The binder covers a patch of strands and loops on 30S ribosomal protein S1 from Gimesia, possibly a single domain of it. Phenylalanine, valine and leucine side chains form the middle of the patch, with polar and charged residues around them. The binder is a nanobody that meets this surface with all three CDRs and part of its framework. Nothing here is measured: the structures and all changes in binding are computed predictions.

Target sequence: MLNSGDILAAEVLAVQVFGVFCASDKQEIQVLIPEISWIASFNSCVQFASPGDQLRVKIIHVDAAGGRIAGTIKGMYPDPWESNQFEVGTIFSSKVMRHVDQADRCDGQSGYLVELIPGSYAMLCEQNISLTPGEHCSVIVNAVNRRQHAVRISLVSPNQKAC

Starting nanobody: QVQLQESGGGLVQPGGSLRLSCAASGFTIRDYTTSWVRQAPEKGLEWVSTIDGSGSTIYYKDSVKGRFTVSRDNAKNTLYLQMNSLKPEDAAQYYCARMGSYSEIRGGGGLYLRGQGTQVTVSS

A model of the two together, with the target as the first chain:
Amino acid sequence: MLNSGDILAAEVLAVQVFGVFCASDKQEIQVLIPEISWIASFNSCVQFASPGDQLRVKIIHVDAAGGRIAGTIKGMYPDPWESNQFEVGTIFSSKVMRHVDQADRCDGQSGYLVELIPGSYAMLCEQNISLTPGEHCSVIVNAVNRRQHAVRISLVSPNQKAC
Amino acid sequence: QVQLQESGGGLVQPGGSLRLSCAASGFTIRDYTTSWVRQAPEKGLEWVSTIDGSGSTIYYKDSVKGRFTVSRDNAKNTLYLQMNSLKPEDAAQYYCARMGSYSEIRGGGGLYLRGQGTQVTVSS
Repeated sequence: MLNSGDILAAEVLAVQVFGVFCASDKQEIQVLIPEISWIASFNSCVQFASPGDQLRVKIIHVDAAGGRIAGTIKGMYPDPWESNQFEVGTIFSSKVMRHVDQADRCDGQSGYLVELIPGSYAMLCEQNISLTPGEHCSVIVNAVNRRQHAVRISLVSPNQKAC
Repeated sequence: QVQLQESGGGLVQPGGSLRLSCAASGFTIRDYTTSWVRQAPEKGLEWVSTIDGSGSTIYYKDSVKGRFTVSRDNAKNTLYLQMNSLKPEDAAQYYCARMGSYSEIRGGGGLYLRGQGTQVTVSS
């Protein structure tokens, strides 16, 4: 029996602009785009995940009438905006999540999605470098927009070839 | 036959208002999570807002919060988007979208349902 607050490992079955549809032991879970990251870093979930990916999701709501289960990723972690964790000049050892071919934050150029802290994903707009998913790199916060929940970052050492 | 049809777009000045409609047929709109998405010329699709099937949870993209309001008329099987204080960056083709059911996704349909869209143009 599934309850609100349960944390599950789930496999991504489909990715839409507005959400990720995944499954865990035949339970269908929908994670909507605003439930993924405390930082607003992408306009479409295709920049976050691909079919076959494994995610940890927390159950928010079980809609028995529709058979739909709502999940959250960011909701597994405290809201970093309430603790001012994103200030200009802050340096993070960030995990490289994936390459994104056309990132809106990078003016349609490529970038890398990185996790600054658990549940907070930012877009790193670095050209002509190669980062490997799973590695960590040091990034610095250049600008913050609290109303838009946006953070602009760059590599601390942009000439380094490996993070 | 399952369809969505958007309407209500047009030309407005910055600061103006429009109300978009999305008429659903072939399914009951309140049984699905439905979203507004938009596409500017030569850009990808961008999420705008979502209302879940129960109507109890409504989400907005941060840049439209306070300016846009999603609503639903279950008797007319219609989703609405009230857009106030329009800005040039809001100009786009607007689509309403329904996420595919689990069986549709697993059966290879994989795609969400949307209509042909309605154009919103913001210019002086």

Residues are numbered sequentially along each chain, not by an antibody scheme. Each round is compared with the parent sequence, meaning the best design so far.

## Round 1: G100P

Gly100, in the binder's CDR3, has no lasting contact with the target. With proline there, the modelled interaction gets stronger, and G100P enters the parent sequence. Pro100 rests against target Phe21, and its backbone hydrogen-bonds to target Arg68. The ring probably helps by covering an aromatic surface and by stiffening the loop.

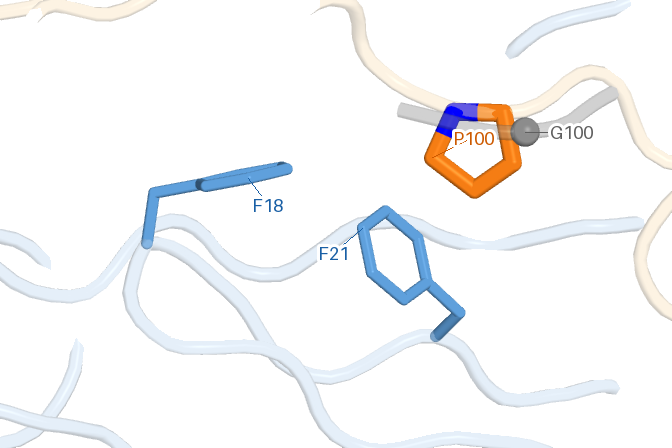
G100P beside target Phe18 and Phe21, with the old residue in gray, the new in orange and the target's residues in blue. Only one of the repeated predictions is pictured each time, with dashes for its possible hydrogen bonds; the description keeps to bonds found in a majority of the models.

## Round 2: M99L/Y102H

In CDR3, Met99 touches target Phe18, Phe21 and Leu32, while Tyr102 lies against target Glu28. The modelled interaction stays about the same, so neither replacement is kept. Leu99 retains both phenylalanines but not Leu32, and His102 still meets Glu28. Binder Arg106 gains a salt bridge to Glu28 as binder Thr50 loses Leu32, changes that may cancel.

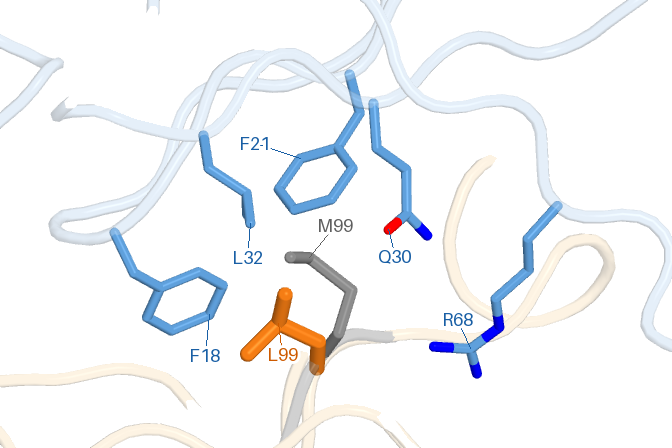
M99L among target Phe18, Phe21, Gln30, Leu32 and Arg68.

## Round 3: S101V

Ser101 of CDR3 only grazes target Arg68. Valine makes little difference to the modelled interaction, and serine stays. Val101 finds no consistent partner on the target, so its added nonpolar surface probably goes unused.

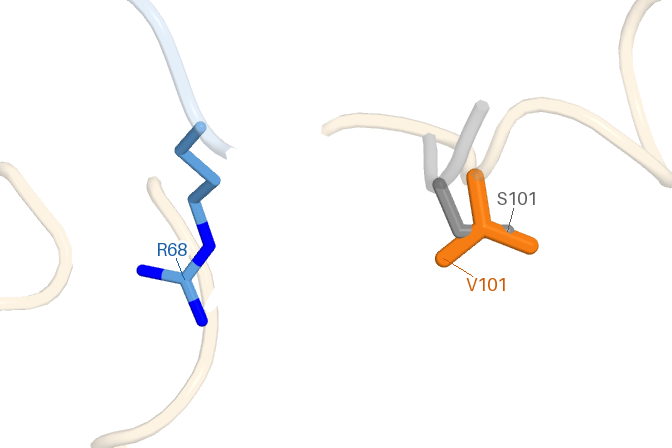
S101V near target Arg68.

## Round 4: D52E/T57Y

Neither Asp52 nor Thr57, both in CDR2, holds a steady contact with the target. The pair of replacements strengthens the modelled interaction, and both are carried forward.

Glu52 and Tyr57 now lie against target His61, and Glu52 also hydrogen-bonds to it. Binder Gly53 and Ser54 gain hydrogen bonds to target Asp63, while binder Tyr59 lets go of target Glu35. The new hold on this strand seems to outweigh both that loss and the closeness of Glu52 to the similarly charged Asp63. This round alone cannot divide the credit.

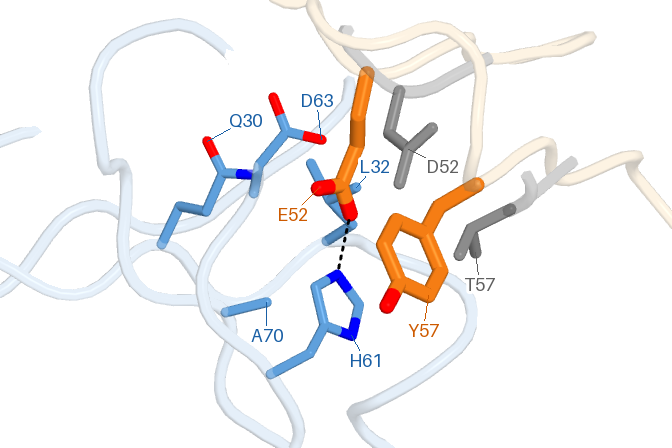
D52E/T57Y with target Leu32, His61 and Asp63.

## Round 5: M99S/Y112F

Met99 now contacts target Phe18 and Phe21, and Tyr112, at the other end of CDR3, covers target Gln16, Val17 and Phe18. The modelled interaction gets stronger, so both replacements join the parent sequence.

The smaller Ser99 still reaches both phenylalanines, and Phe112 keeps only Val17. The backbone of binder Gly109 gains a hydrogen bond to Gln16, while binder Gly53 loses its bond to target Asp63. Less bulk may let CDR3 settle more comfortably, but the two replacements' effects cannot be separated.

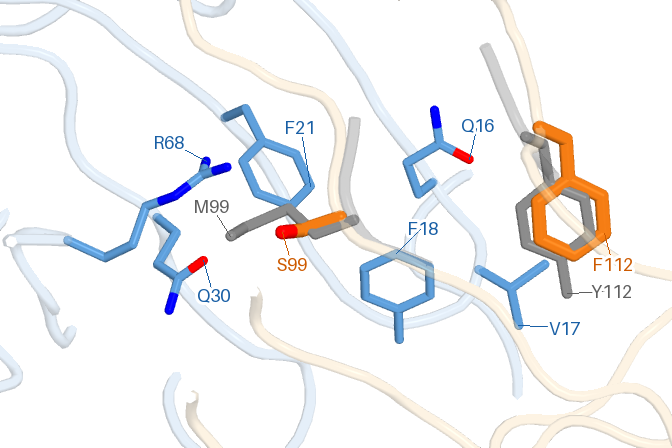
M99S/Y112F with target Gln16, Val17, Phe18 and Phe21.

## Round 6: Y57R/Y102F

Binder Tyr57 leans on target His61. Binder Tyr102 touches target Glu28 and Arg68 and hydrogen-bonds to the backbone of target Gly67. The modelled interaction is essentially unchanged, and the parent sequence stands.

Arg57 keeps the His61 contact and adds a hydrogen bond. Lacking the hydroxyl, Phe102 lies instead against target Leu13, Phe21, Glu28 and Ile29, perhaps an even exchange of polar for nonpolar contact.

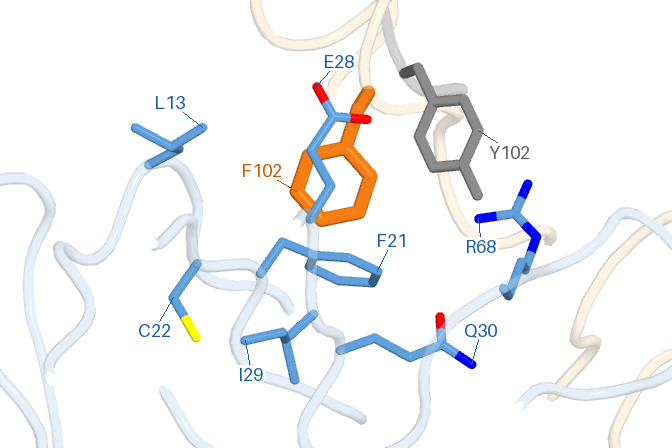
Y102F among target Leu13, Phe21, Glu28, Ile29 and Arg68.

## Round 7: S54N

Ser54 in CDR2 hydrogen-bonds to target Asp63 through both backbone and side chain. Asparagine leaves the modelled interaction about where it was and is not adopted. Asn54 only brushes target Asp63 and Ala65, but binder Thr33 and Gly53 pick up hydrogen bonds to Asp63, which may compensate.

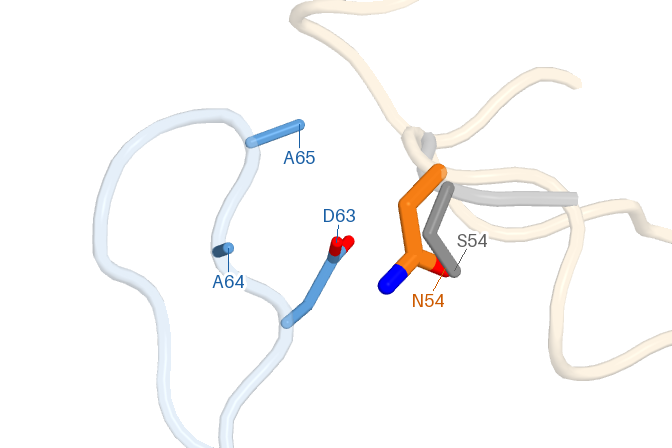
S54N beside target Asp63, Ala64 and Ala65.

## Round 8: Y57H/I105Y

Tyr57 of CDR2 contacts target His61, and Ile105 of CDR3 sits on target Leu13 and Phe21. No clear change in the modelled interaction follows, and neither replacement is kept. His57 stays on His61. Tyr105 retains isoleucine's partners, reaches target Glu28 and hydrogen-bonds to target Arg68. Binder Tyr102 loses Arg68, however, so one tyrosine may simply take over from the other.

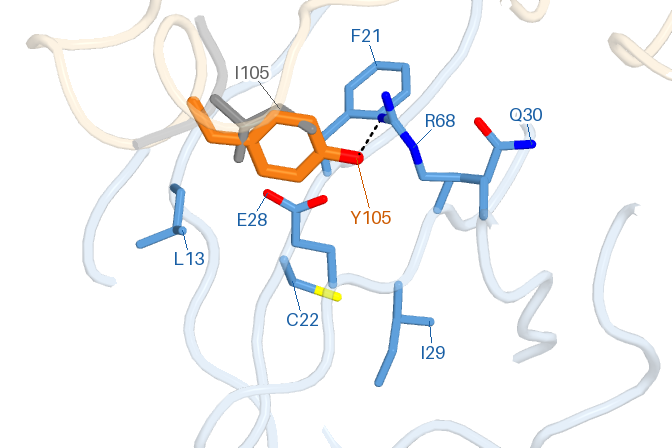
I105Y with target Leu13, Phe21, Glu28 and Arg68.

## Round 9: Y102F

Binder Tyr102, which contacts target Glu28, Gly67 and Arg68, is now replaced on its own. The modelled interaction holds level, and tyrosine remains. Phe102 gives up the Gly67 hydrogen bond and nestles among target Leu13, Phe21, Cys22, Glu28 and Ile29. The ring appears to have two placements of similar worth.

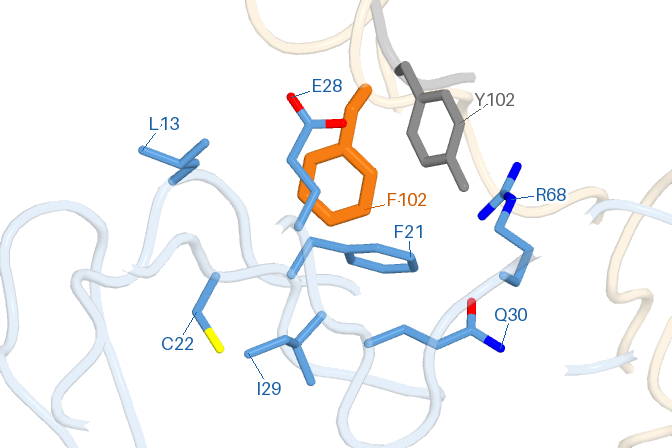
Y102F with target Leu13, Phe21, Cys22, Glu28 and Ile29.

## Round 10: Y57K

The ring of binder Tyr57 rests on target His61. With lysine, the modelled interaction is much the same, so the parent sequence is retained. Lys57 also lies along His61, suggesting that this contact does not need an aromatic ring. Binder Glu52 loses some packing, while binder Tyr59 regains target Glu35.

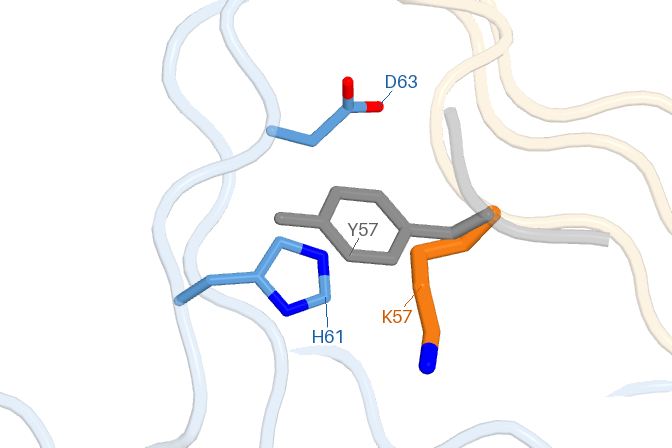
Y57K beside target His61 and Asp63.

## Round 11: Y102F/R106K

Two CDR3 residues share target Glu28: Arg106 forms a salt bridge with it, and Tyr102 touches it along with target Gly67 and Arg68. Replacing both hardly moves the modelled interaction, and the pair is set aside. Lys106 preserves the charge and the salt bridge, and Phe102 again turns to target Leu13 and Phe21, so each probably offers about what it replaces.

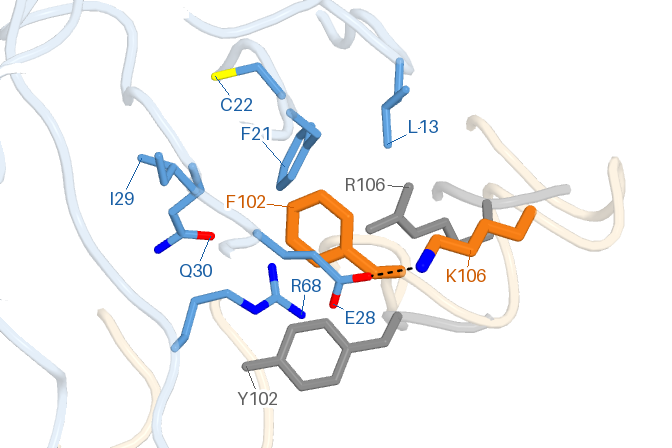
Y102F/R106K with target Leu13, Phe21, Glu28 and Arg68.

## Round 12: R30W/Y102F

Arg30 in CDR1 skims target Ala65, and binder Tyr102 meets target Glu28, Gly67 and Arg68. The modelled interaction comes out about equal to that of the parent sequence, which stays. Trp30 also only skims Ala65, and Phe102 behaves as in round 9. Position 30 seems too peripheral for a large ring to help.

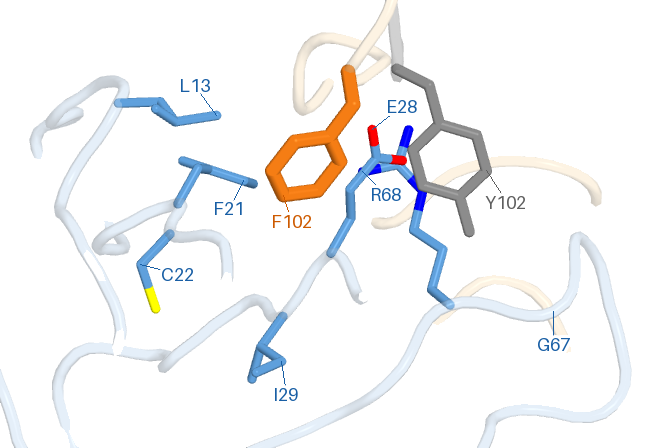
Y102F among target Leu13, Phe21, Glu28, Gly67 and Arg68.

## Round 13: T50S/S54G

In CDR2, Thr50 touches target Leu32 and Ser54 hydrogen-bonds to target Asp63. Trimming both has little effect on the modelled interaction, and neither change is carried forward. Ser50 makes only glancing contact with target Phe18 and Leu32. Gly54 keeps the backbone bond to Asp63 and binder Gly53 adds another, so the backbone may be enough to hold this aspartate.

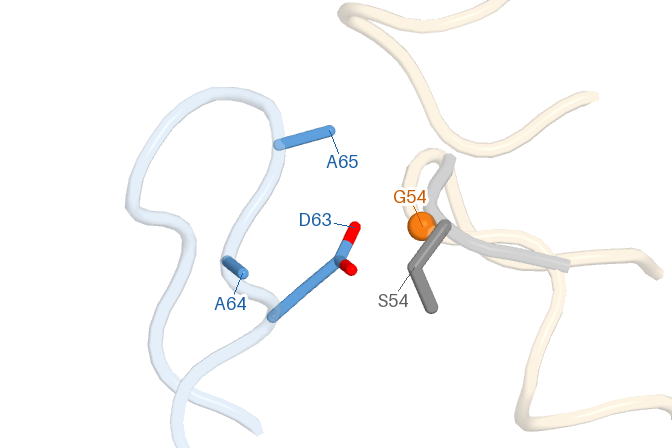
S54G beside target Asp63, Ala64 and Ala65.

## Round 14: D31T/Y57F

Asp31 of CDR1 lightly brushes target Ala65, Gly66 and Arg68, while binder Tyr57 lies on target His61. The modelled interaction is about as strong as before, leaving the parent sequence in place. Thr31 remains at the fringe, and Phe57 keeps His61, so the tyrosine hydroxyl looks dispensable.

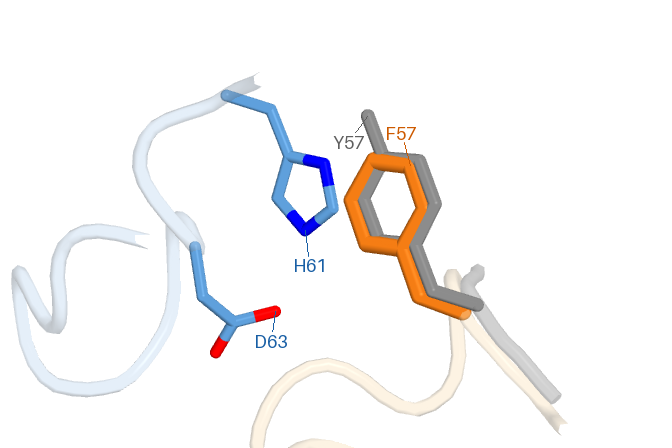
Y57F with target His61 and Asp63.

## Round 15: R106F

Binder Arg106 pairs its positive charge with target Glu28. Phenylalanine brings no appreciable change in the modelled interaction, and arginine is retained. Phe106 spreads over target Leu13, Ala23, Lys26 and Glu28, and binder Tyr102 gains a hydrogen bond to the Lys26 backbone. These contacts plausibly make up for the lost salt bridge.

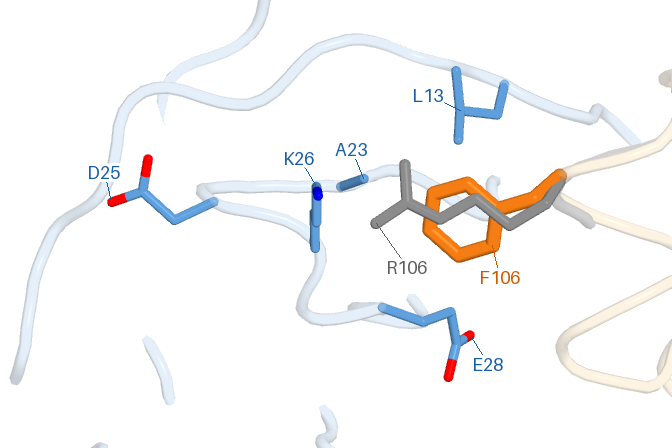
R106F among target Leu13, Ala23, Asp25, Lys26 and Glu28.

## Round 16: Y57T

Binder Tyr57, which sits against target His61, returns to the starting threonine. The modelled interaction stays roughly level, and the parent sequence keeps tyrosine. Thr57 scarcely reaches His61 and binder Glu52 loses some packing, but binder Tyr59 recovers its hydrogen bond to target Glu35. Since undoing T57Y costs so little, D52E is the likelier source of the gain in round 4.

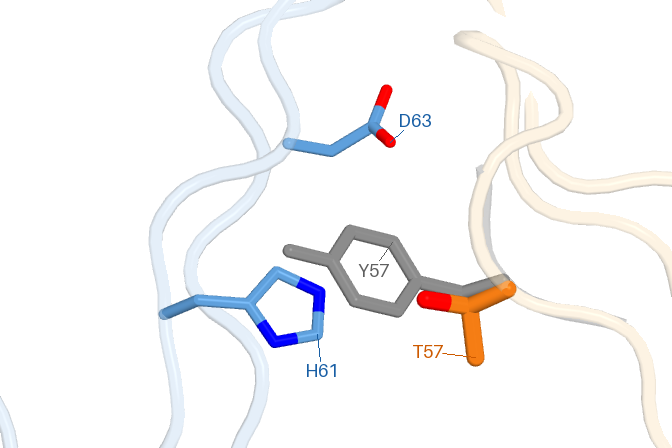
Y57T beside target His61 and Asp63.

## Round 17: Y57N/I105T

Binder Tyr57 touches target His61, and binder Ile105 covers target Leu13 and Phe21. With two smaller, polar residues, the modelled interaction is neither clearly stronger nor weaker, and they are not kept. Asn57 contacts and hydrogen-bonds to His61. Thr105, branched like isoleucine, holds the same partners, adds target Ala14 and hydrogen-bonds to target Glu28, perhaps offsetting its smaller nonpolar surface.

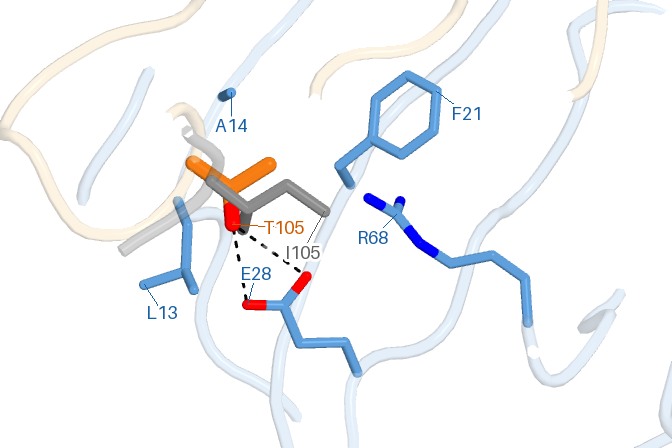
I105T with target Leu13, Ala14, Phe21 and Glu28.

## The resulting design

The best design is the parent sequence from round 5, carrying D52E/T57Y/M99S/G100P/Y112F. Its modelled interaction is far stronger than the starting nanobody's, and its interface is predicted with confidence.

Final nanobody: QVQLQESGGGLVQPGGSLRLSCAASGFTIRDYTTSWVRQAPEKGLEWVSTIEGSGSYIYYKDSVKGRFTVSRDNAKNTLYLQMNSLKPEDAAQYYCARSPSYSEIRGGGGLFLRGQGTQVTVSS

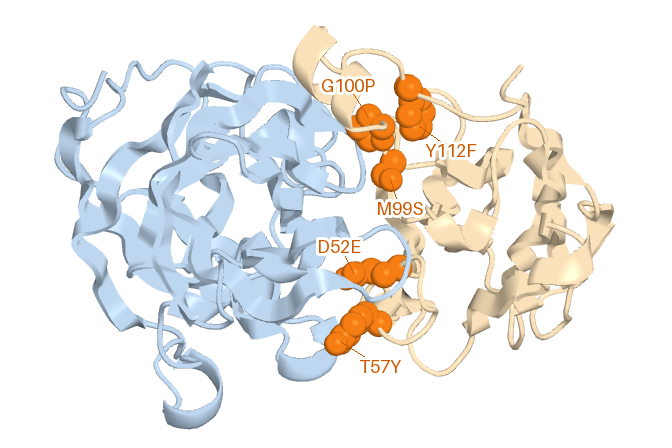
The whole final complex, with the target in pale blue, the binder in pale orange and the side chains that differ from the start as orange spheres.

## What the target wants from a binder

The predictions favor close coverage of the target's nonpolar center: Val17, Phe18, Phe21 and Leu32. In CDR3 this means proline at 100, the only replacement to improve the design on its own, and a small Ser99 together with Phe112. Binder Val37, Leu45 and Trp47 supply further nonpolar cover from the framework, though no round varies them.

At target His61 and Asp63, the predictions favor glutamate at binder position 52, probably for its reach, with hydrogen-bond donors nearby in CDR2. Position 57 accepts aromatic, basic and small polar residues alike. Around target Leu13 and Glu28 there is similar freedom: a ring at binder position 102, a side chain at 105 that covers target Leu13 and Phe21, and either a positive charge or phenylalanine at 106.

No round clearly weakens the modelled interaction, so what to avoid is mainly unproductive change. Extra nonpolar bulk at binder positions that hardly reach the target, such as 30 and 101, brings no predicted gain, and neither do new contacts that merely displace a neighbor's.